# Design review: a helical minibinder against pirin

This site on an Actinomycetes pirin poses a mixed chemical problem. Aromatic and aliphatic side chains lie among acidic and polar ones, and a binder has to cover the oily surface without stranding polar groups away from water.

Target sequence: MTAPHAVADASPGEILLEEFMAPLGLSQNALGRALRVPPRRINEIVHGNRSITPDTALRLARYFGTSAQFWLGIQQNYDLATSQRALGELLDDISPHPGIAA

Starting binder, 91 residues: SLPEFKMRLFLLKVKVLVIFFEGGPVGEAERQMDELIEELEKFKDEVDDPDEKEKAQKLIDRAKHLKEVLEEKREEMERAARRSGGFAALR

Structure prediction before any mutation:
């Protein structure tokens, strides 16, 4: 089931596994073969140990019929959220450029 | 058939995910969802096997939930568009 709240919080690996692979009955080995990449790449993405790169995004897009931008966007949103949490108040130490903020 | 209905629901789910991340034609997705639900209801009424009826009903429930999710997104998009249009009109 598509869960829009869960999608906003989900890692790219969770989306790949739960929303694409599991419903289609695709193993990591089968997807690796379909994408022409080592299955270790799929395993690492699913477990959150590897980001979706443009290369992987293009292969996923071709295979699943999405855009590559879909996969890169999911990864980007996750990375921004993760980095924002890690940075916390550190960003407050950076002042906006005076000409842009004016 | 149930396998074909499952694949159609999966494809619609992907379309909804794309709309959430990239935007897109919400109305088309809603129409396709309505069409799928209608066909599933007809299939459920036509089959005699209780197990197949239950499986069809589960797909109907999933499709209706996905439709509710899409409706919420459409309302969000319409609110955002109305704010922009109203602000522009004031200028």
């Amino acid at each position: 089931m598509t869960a829009p709240h869960a999608v906003a919080d989900a890692s790219p690996g969770e989306i790949l596994l739960e929303e694409f692979m599991a419903p289609l009955g695709l193993s990591q080995n089968a997807l690796g073969r379909a994408l022409r990449v080592p299955p270790r790449r799929i395993n690492e993405i699913v477990h959150g140990n590897r980001s979706i790169t443009p290369d992987t995004a293009l292969r996923l897009a071709r295979y699943f019929g999405t855009s590559a931008q879909f996969w890169l966007g999911i990864q980007q949103n996750y990375d921004l959220a993760t980095s924002q949490r890690a940075l916390g108040e550190l960003l407050d130490d950076i002042s906006p450029h005076p000409g842009i903020a004016a | 058939s149930l396998p074909e209905f499952k694949m159609r629901l999966f494809l619609l789910k992907v379309k909804v995910l794309v709309i959430f991340f990239e935007g897109g034609p919400v109305g088309e997705a809603e129409r396709q969802m309505d069409e799928l639900i209608e066909e599933l209801e007809k299939f459920k009424d036509e089959v005699d096997d209780p197990d197949e009826k239950e499986k069809a009903q589960k797909l109907i429930d999933r499709a209706k939930h996905l439709k509710e999710v899409l409706e919420e997104k459409r309302e969000e998009m319409e609110r955002a568009a109305r704010r922009s249009g109203g602000f522009a009109a004031l200028r």

Every structure and binding effect described here is predicted by computation, not measured. Mutations are always in the binder, and target residues are marked as such.

## Helices 1 and 3 along the target face

The first mutant combines Lys13 to Arg with Lys73 to Arg. On helix 1, Lys13 touches target Met1 and engages target Glu19 through a salt bridge and a backbone hydrogen bond; Lys73, on helix 3, has no lasting partner. Predicted affinity goes up, making this the current lead. Arg13 keeps all but the hydrogen bond and Arg73 stays free, so the contacts do not explain the gain.

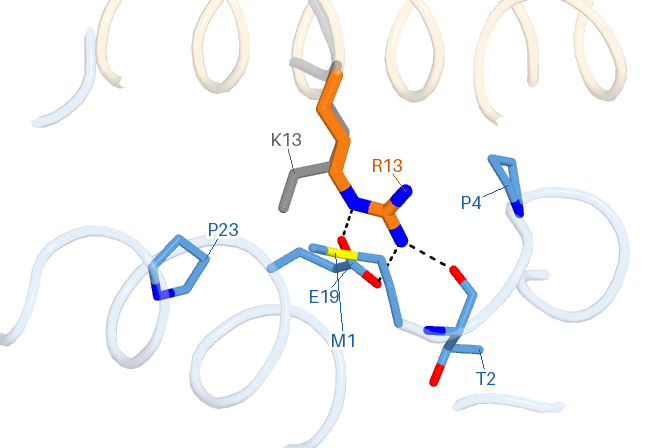
Lys13 to Arg near target Met1 and Glu19, with the old side chain gray, the new one orange and target residues blue. In every panel, a dashed line is a polar contact in that particular model; only those that persist from model to model count as bonds in the text.

Next come Phe10 to Tyr, Leu17 to Lys and Phe20 to Lys on helix 1, with His65 to Met on helix 3. Phe10 covers target Phe20, Pro23 and Leu24, and Leu17 meets target Val7, Glu19 and Phe70. Binder Phe20 rests on target Pro4, while His65 grazes target Ala3. Versus the current lead, the mutant is predicted to bind far worse. No reliable binding mode emerges, plausibly because charges replace hydrophobic packing.

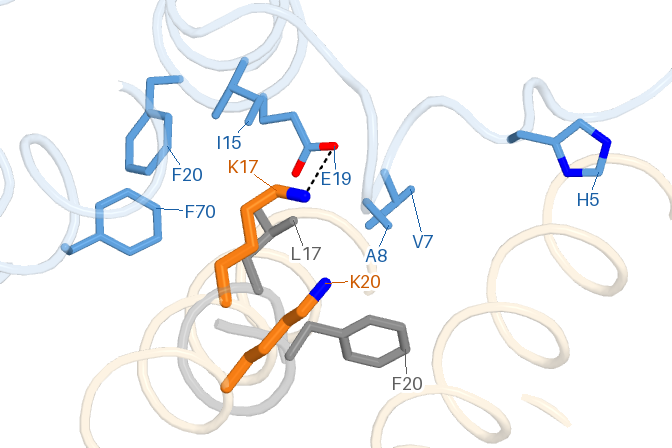
Leu17 to Lys and Phe20 to Lys, with target Val7, Glu19 and Phe70.

Leu17 to Ser alters the same leucine, alongside Glu22 to Lys. Glu22, on helix 1, lies against target Phe70 and hydrogen-bonds to its backbone and to target Ser67. Following these mutations, modelled binding is sharply reduced. Placement becomes uncertain; lost hydrophobic bulk or the charge reversal could be responsible.

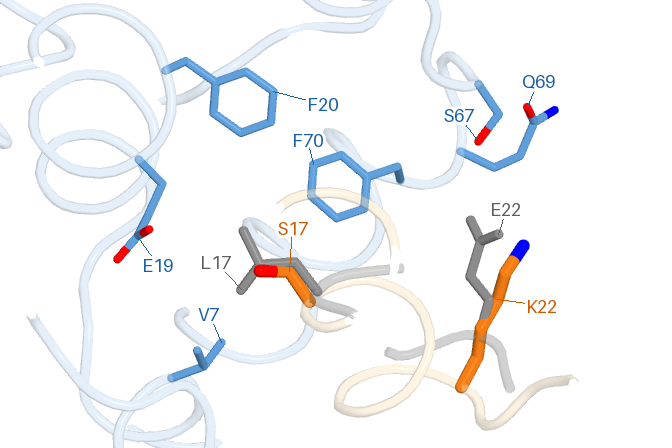
Leu17 to Ser and Glu22 to Lys, overlaid on the earlier pose, with target Ser67 and Phe70.

Arg13 to Thr and His65 to Glu replace, respectively, a salt bridge partner of target Glu19 and a light contact with target Ala3. Predicted affinity rises, and both are kept. Thr13 only brushes target Glu19, Glu65 skims target Met1 and Thr2, and binder Phe20 leaves target Pro4. In this lead Arg62, on helix 3, pairs with target Glu19, which may make Arg13 dispensable.

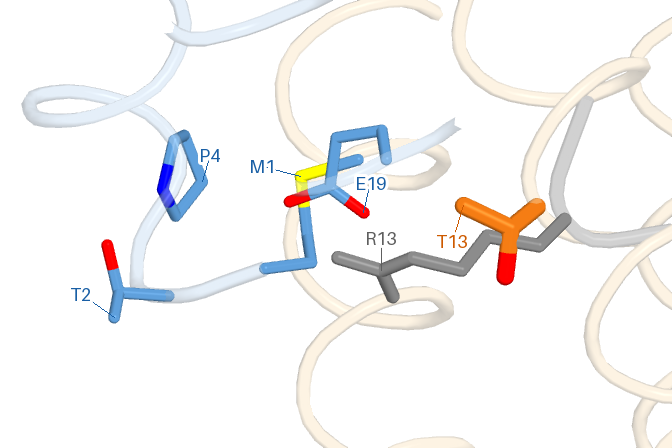
Arg13 to Thr beside target Met1 and Glu19.

## Around target Ile74 and Glu19

Phe10 to Ser comes with Phe21 to Met. Phe10 still covers target Phe20, Pro23 and Leu24, while Phe21, further along helix 1, sits against target Val7, Ile74 and Asn77. Against the current lead, computed binding is far worse. The complex is poorly defined, probably because aromatic packing is removed at both ends of the contact face.

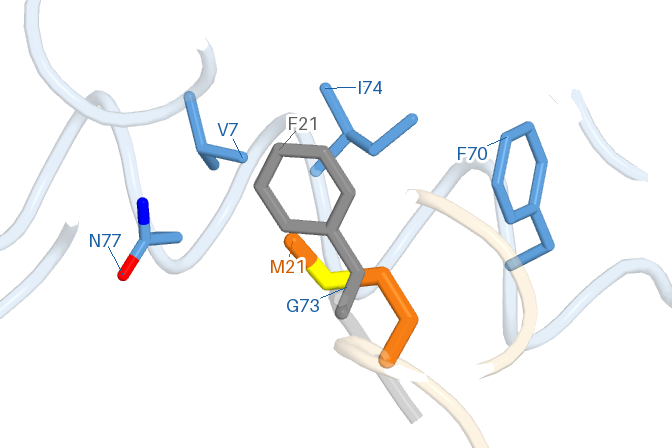
Phe21 to Met among target Val7, Ile74 and Asn77.

Glu22 to Gln and Arg62 to Tyr change the partners of target Ser67 and Glu19, respectively. With these mutations, predicted binding is greatly weakened, and no dependable pose remains. Tyrosine cannot form the salt bridge and glutamine is a weaker hydrogen-bond acceptor, so either may contribute.

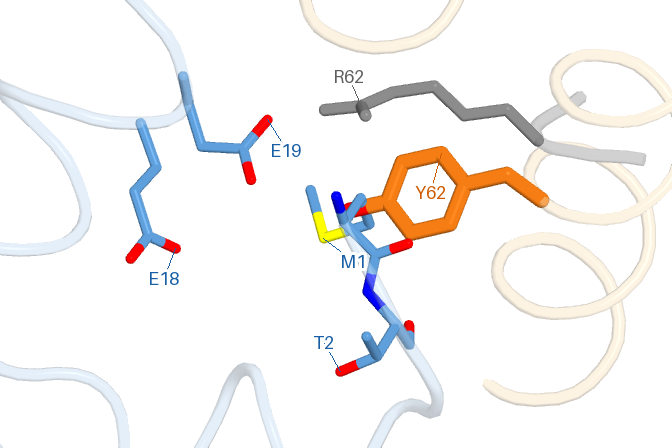
Arg62 to Tyr, overlaid on the earlier pose, near target Glu18 and Glu19.

Phe21 to Arg, alone, replaces the ring lying on target Val7, Ile74 and Asn77. Predicted affinity drops steeply. Arg21 contacts target Phe70, Gly73 and Ile74 and hydrogen-bonds to that glycine's backbone, while Glu22 stops packing against target Phe70. The new bond apparently cannot repay the cost of putting a charge on a hydrophobic patch.

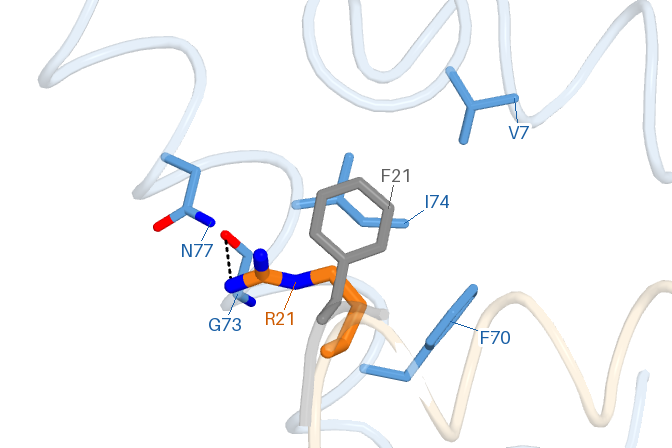
Phe21 to Arg with target Phe70, Gly73 and Ile74.

Thr13 to Asn and Arg62 to Asn both affect target Glu19, which Thr13 brushes and Arg62 pairs with. Relative to the current lead, the mutant is expected to bind worse. Asn13 hydrogen-bonds to target Glu19 and Asn62 touches target Met1, suggesting that a neutral bond is a poor substitute for the salt bridge.

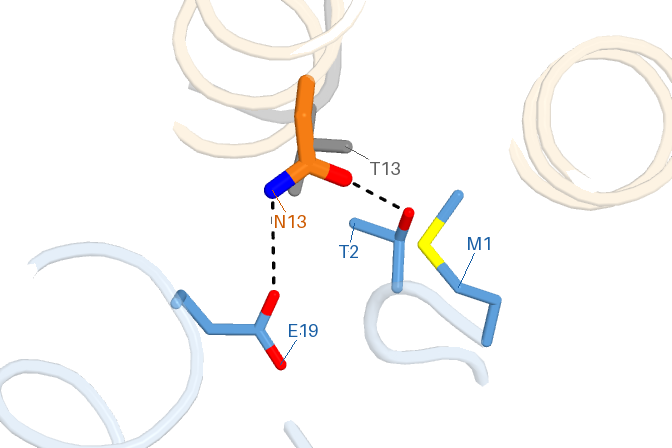
Thr13 to Asn near target Met1, Thr2 and Glu19.

## The binder loop and the contacts around target Ala8

Val26 to Ser changes a loop residue between helices 1 and 2 that has no persistent target contact. Following this mutation, predicted binding is enhanced, and Ser26 joins the lead. It also stays off the target, but the pose shifts. Leu66 now meets target Ala8 and Arg73 hydrogen-bonds to target Asn77, while binder Phe20 loses target Val7 and Glu22 loses its bond to the target Phe70 backbone. The benefit seems indirect, perhaps arising from loop geometry.

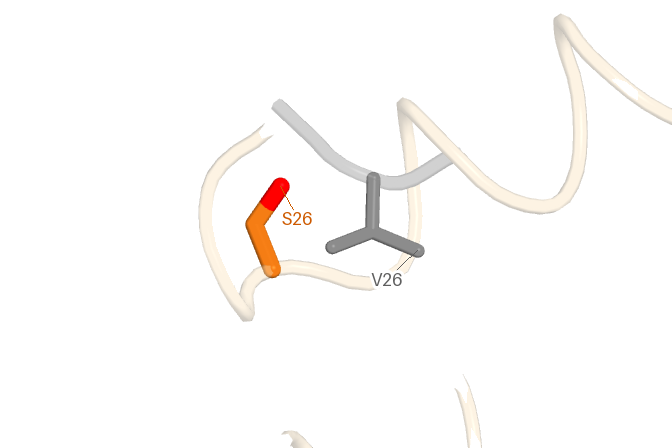
Val26 to Ser, with the old binder overlaid on the new pose and no target residue close enough to draw.

Leu2 to Glu, Lys15 to Ile, Phe21 to Tyr and Glu65 to Ser arrive together. Leu2 and Lys15 lack stable partners, Phe21 now contacts target Ile15, Phe70, Ile74 and Asn77, and Glu65 grazes target His5. Computed affinity falls a long way, and the pose is unresolved. Burying the tyrosine hydroxyl is a plausible cause, though it is not isolated.

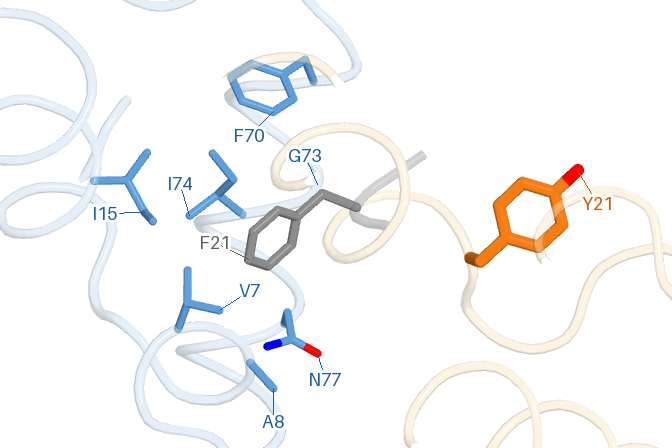
Phe21 to Tyr, overlaid on the earlier pose, among target Ile15, Phe70, Ile74 and Asn77.

Phe20 to Ile is paired with Arg62 to Leu. Binder Phe20 now rests on target Ala8, and Arg62 touches target Val7 while bridging to target Glu19. Versus the current lead, modelled binding is worse. Leu62 keeps target Val7 without the bridge, Ile20 holds no contact, and Leu66 and Arg73 lose their partners. Either mutation could account for the decline.

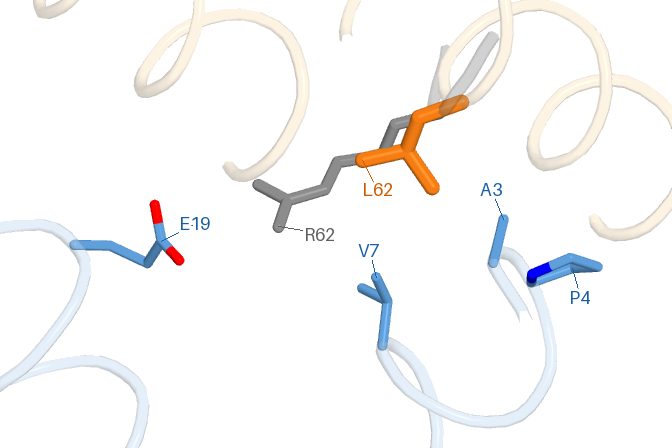
Arg62 to Leu beside target Val7 and Glu19.

Phe20 to Ile recurs with Glu65 to Leu, replacing the ring on target Ala8 and a faint contact with target His5. After these mutations, predicted binding is reduced. Leu65 skims target Pro4; Ile20, Leu66 and Arg73 again disengage, and Glu22 comes off target Phe70. The repeated pattern implicates Ile20, which may lack the ring's reach.

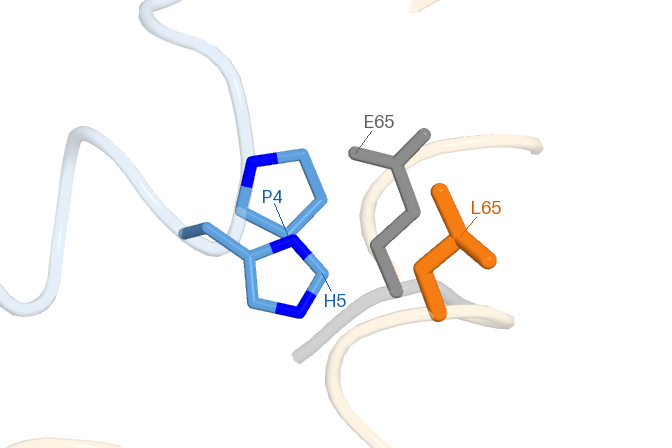
Glu65 to Leu near target Pro4 and His5.

Another mutant carries Phe20 to Leu, Glu22 to Leu, Arg62 to Met and Glu72 to Pro. Binder Phe20 contacts target Ala8, Glu22 target Ser67 and Phe70, and Arg62 target Val7 and Glu19; Glu72 is free. Predicted affinity plunges, with no trustworthy placement. Lost polar pairings and a proline within helix 3 are both likely liabilities.

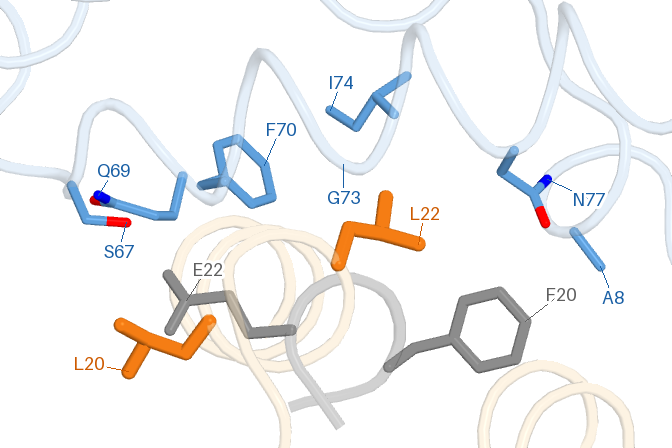
Phe20 to Leu and Glu22 to Leu, overlaid on the earlier pose, with target Ala8, Ser67 and Phe70.

## The surrounding scaffold and the middle of helix 1

Pro3 to Ala, on helix 1, and Glu52 to Gln, on helix 3, change residues without regular target contacts. Compared with the current lead, the mutant is predicted to bind about equally well and is not kept. Neither new residue engages, and an added contact between Phe87 and target Ile100 brings no evident benefit.

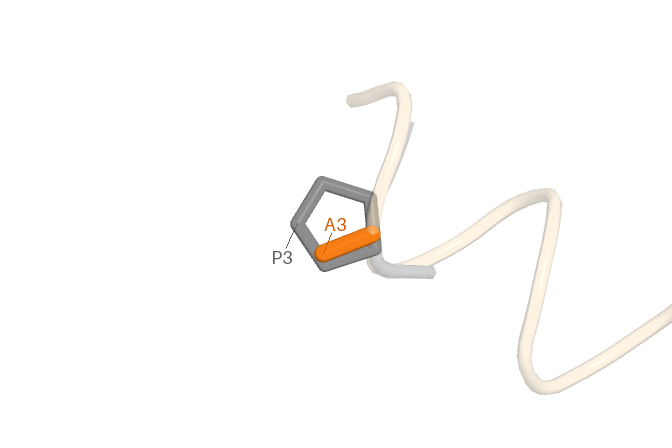
Pro3 to Ala, with no target residue within drawing range.

Glu52 to Gln returns with Gly23 to Val on helix 1, and Gly27 to Leu and Arg31 to Lys on helix 2. None of the old residues holds a target contact. Following these mutations, computed binding is enhanced, and all four carry forward. They remain outside the interface, though Glu22 gains packing against target Gln69. Replacing glycines may stiffen the helices, but no single mutation can be credited.

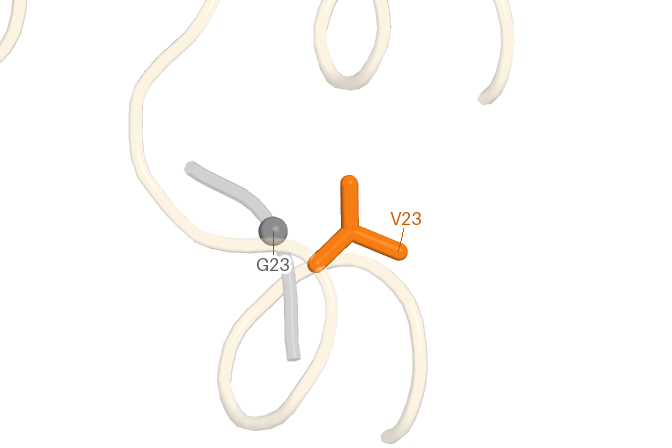
Gly23 to Val, with no target residue near enough to show.

Thr13 to Arg comes with Leu40 to Ile on helix 2, and Glu65 to Ser and Lys67 to His on helix 3. Only Thr13 has a contact, a slight one with target Glu19. Predicted affinity goes down sharply, and the binder has no convincing pose. An earlier lead accommodates Arg13, so the cause may lie in its changed surroundings or the other mutations.

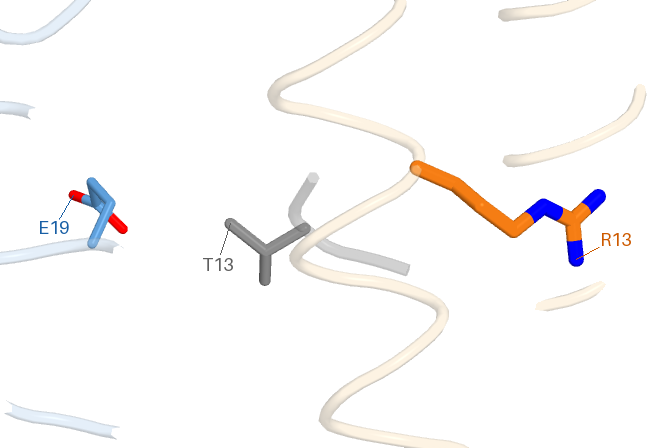
Thr13 to Arg, overlaid on the earlier pose, beside target Glu19.

Leu17 to Ile accompanies Glu72 to Ile. Leu17 lies against target Glu19 and Phe70, whereas Glu72 has no partner. Against the current lead, the mutant is expected to bind far worse. Ile17 keeps the same neighbours and Ile72 stays free, but Phe21 loses target Phe70 and Glu22 loses target Gln69. Branching near the backbone at position 17 may disturb adjacent packing, although Ile72 could contribute.

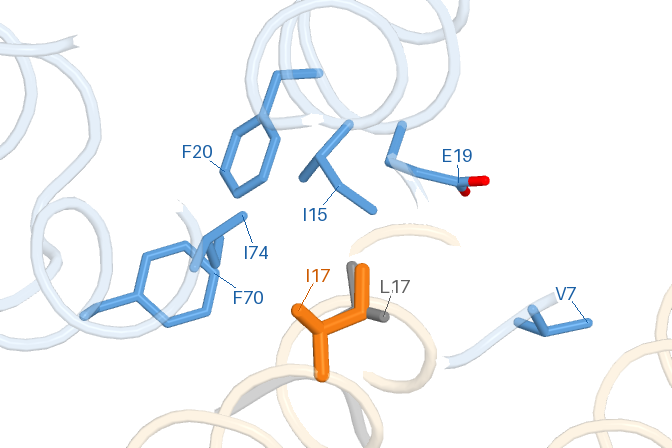
Leu17 to Ile with target Glu19, Phe20 and Phe70.

## The assembled interface

The best design carries Thr13, Val23, Ser26, Leu27, Lys31, Gln52, Glu65 and Arg73. Its interface is modelled with confidence, and it is predicted to bind far better than the start.

Final binder: SLPEFKMRLFLLTVKVLVIFFEVGPSLEAEKQMDELIEELEKFKDEVDDPDQKEKAQKLIDRAKELKEVLEERREEMERAARRSGGFAALR

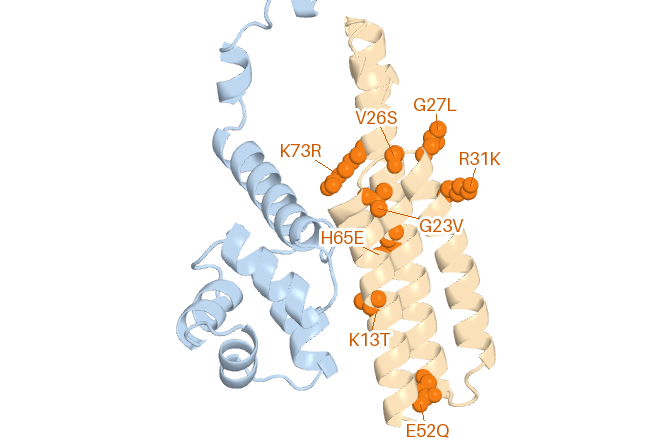
The final complex, with the target pale blue, the binder pale orange and side chains that differ from the start as orange spheres.

The predictions favor a hydrophobic stripe along helix 1. Phe10 and Val14 cover target Phe20, Leu17 and Val18 meet target Phe70, binder Phe20 rests on target Ala8, and Phe21 fits among target Val7, Phe70, Ile74 and Asn77. Around it they favor an acidic Glu22 for target Ser67, a long, basic Arg62 for target Glu19, a hydrophobic Leu66 for target Ala8, and Arg73 as a donor to target Asn77. A small polar residue suffices at position 13, and mutations around the first loop can help without touching the target.

The clearest thing to avoid is a positive charge at position 21. Combined mutants also argue against other replacements of Phe21, polar residues at 10 or 17, isoleucine at 17, loss of the ring at 20, and removal of the charges at 22 and 62.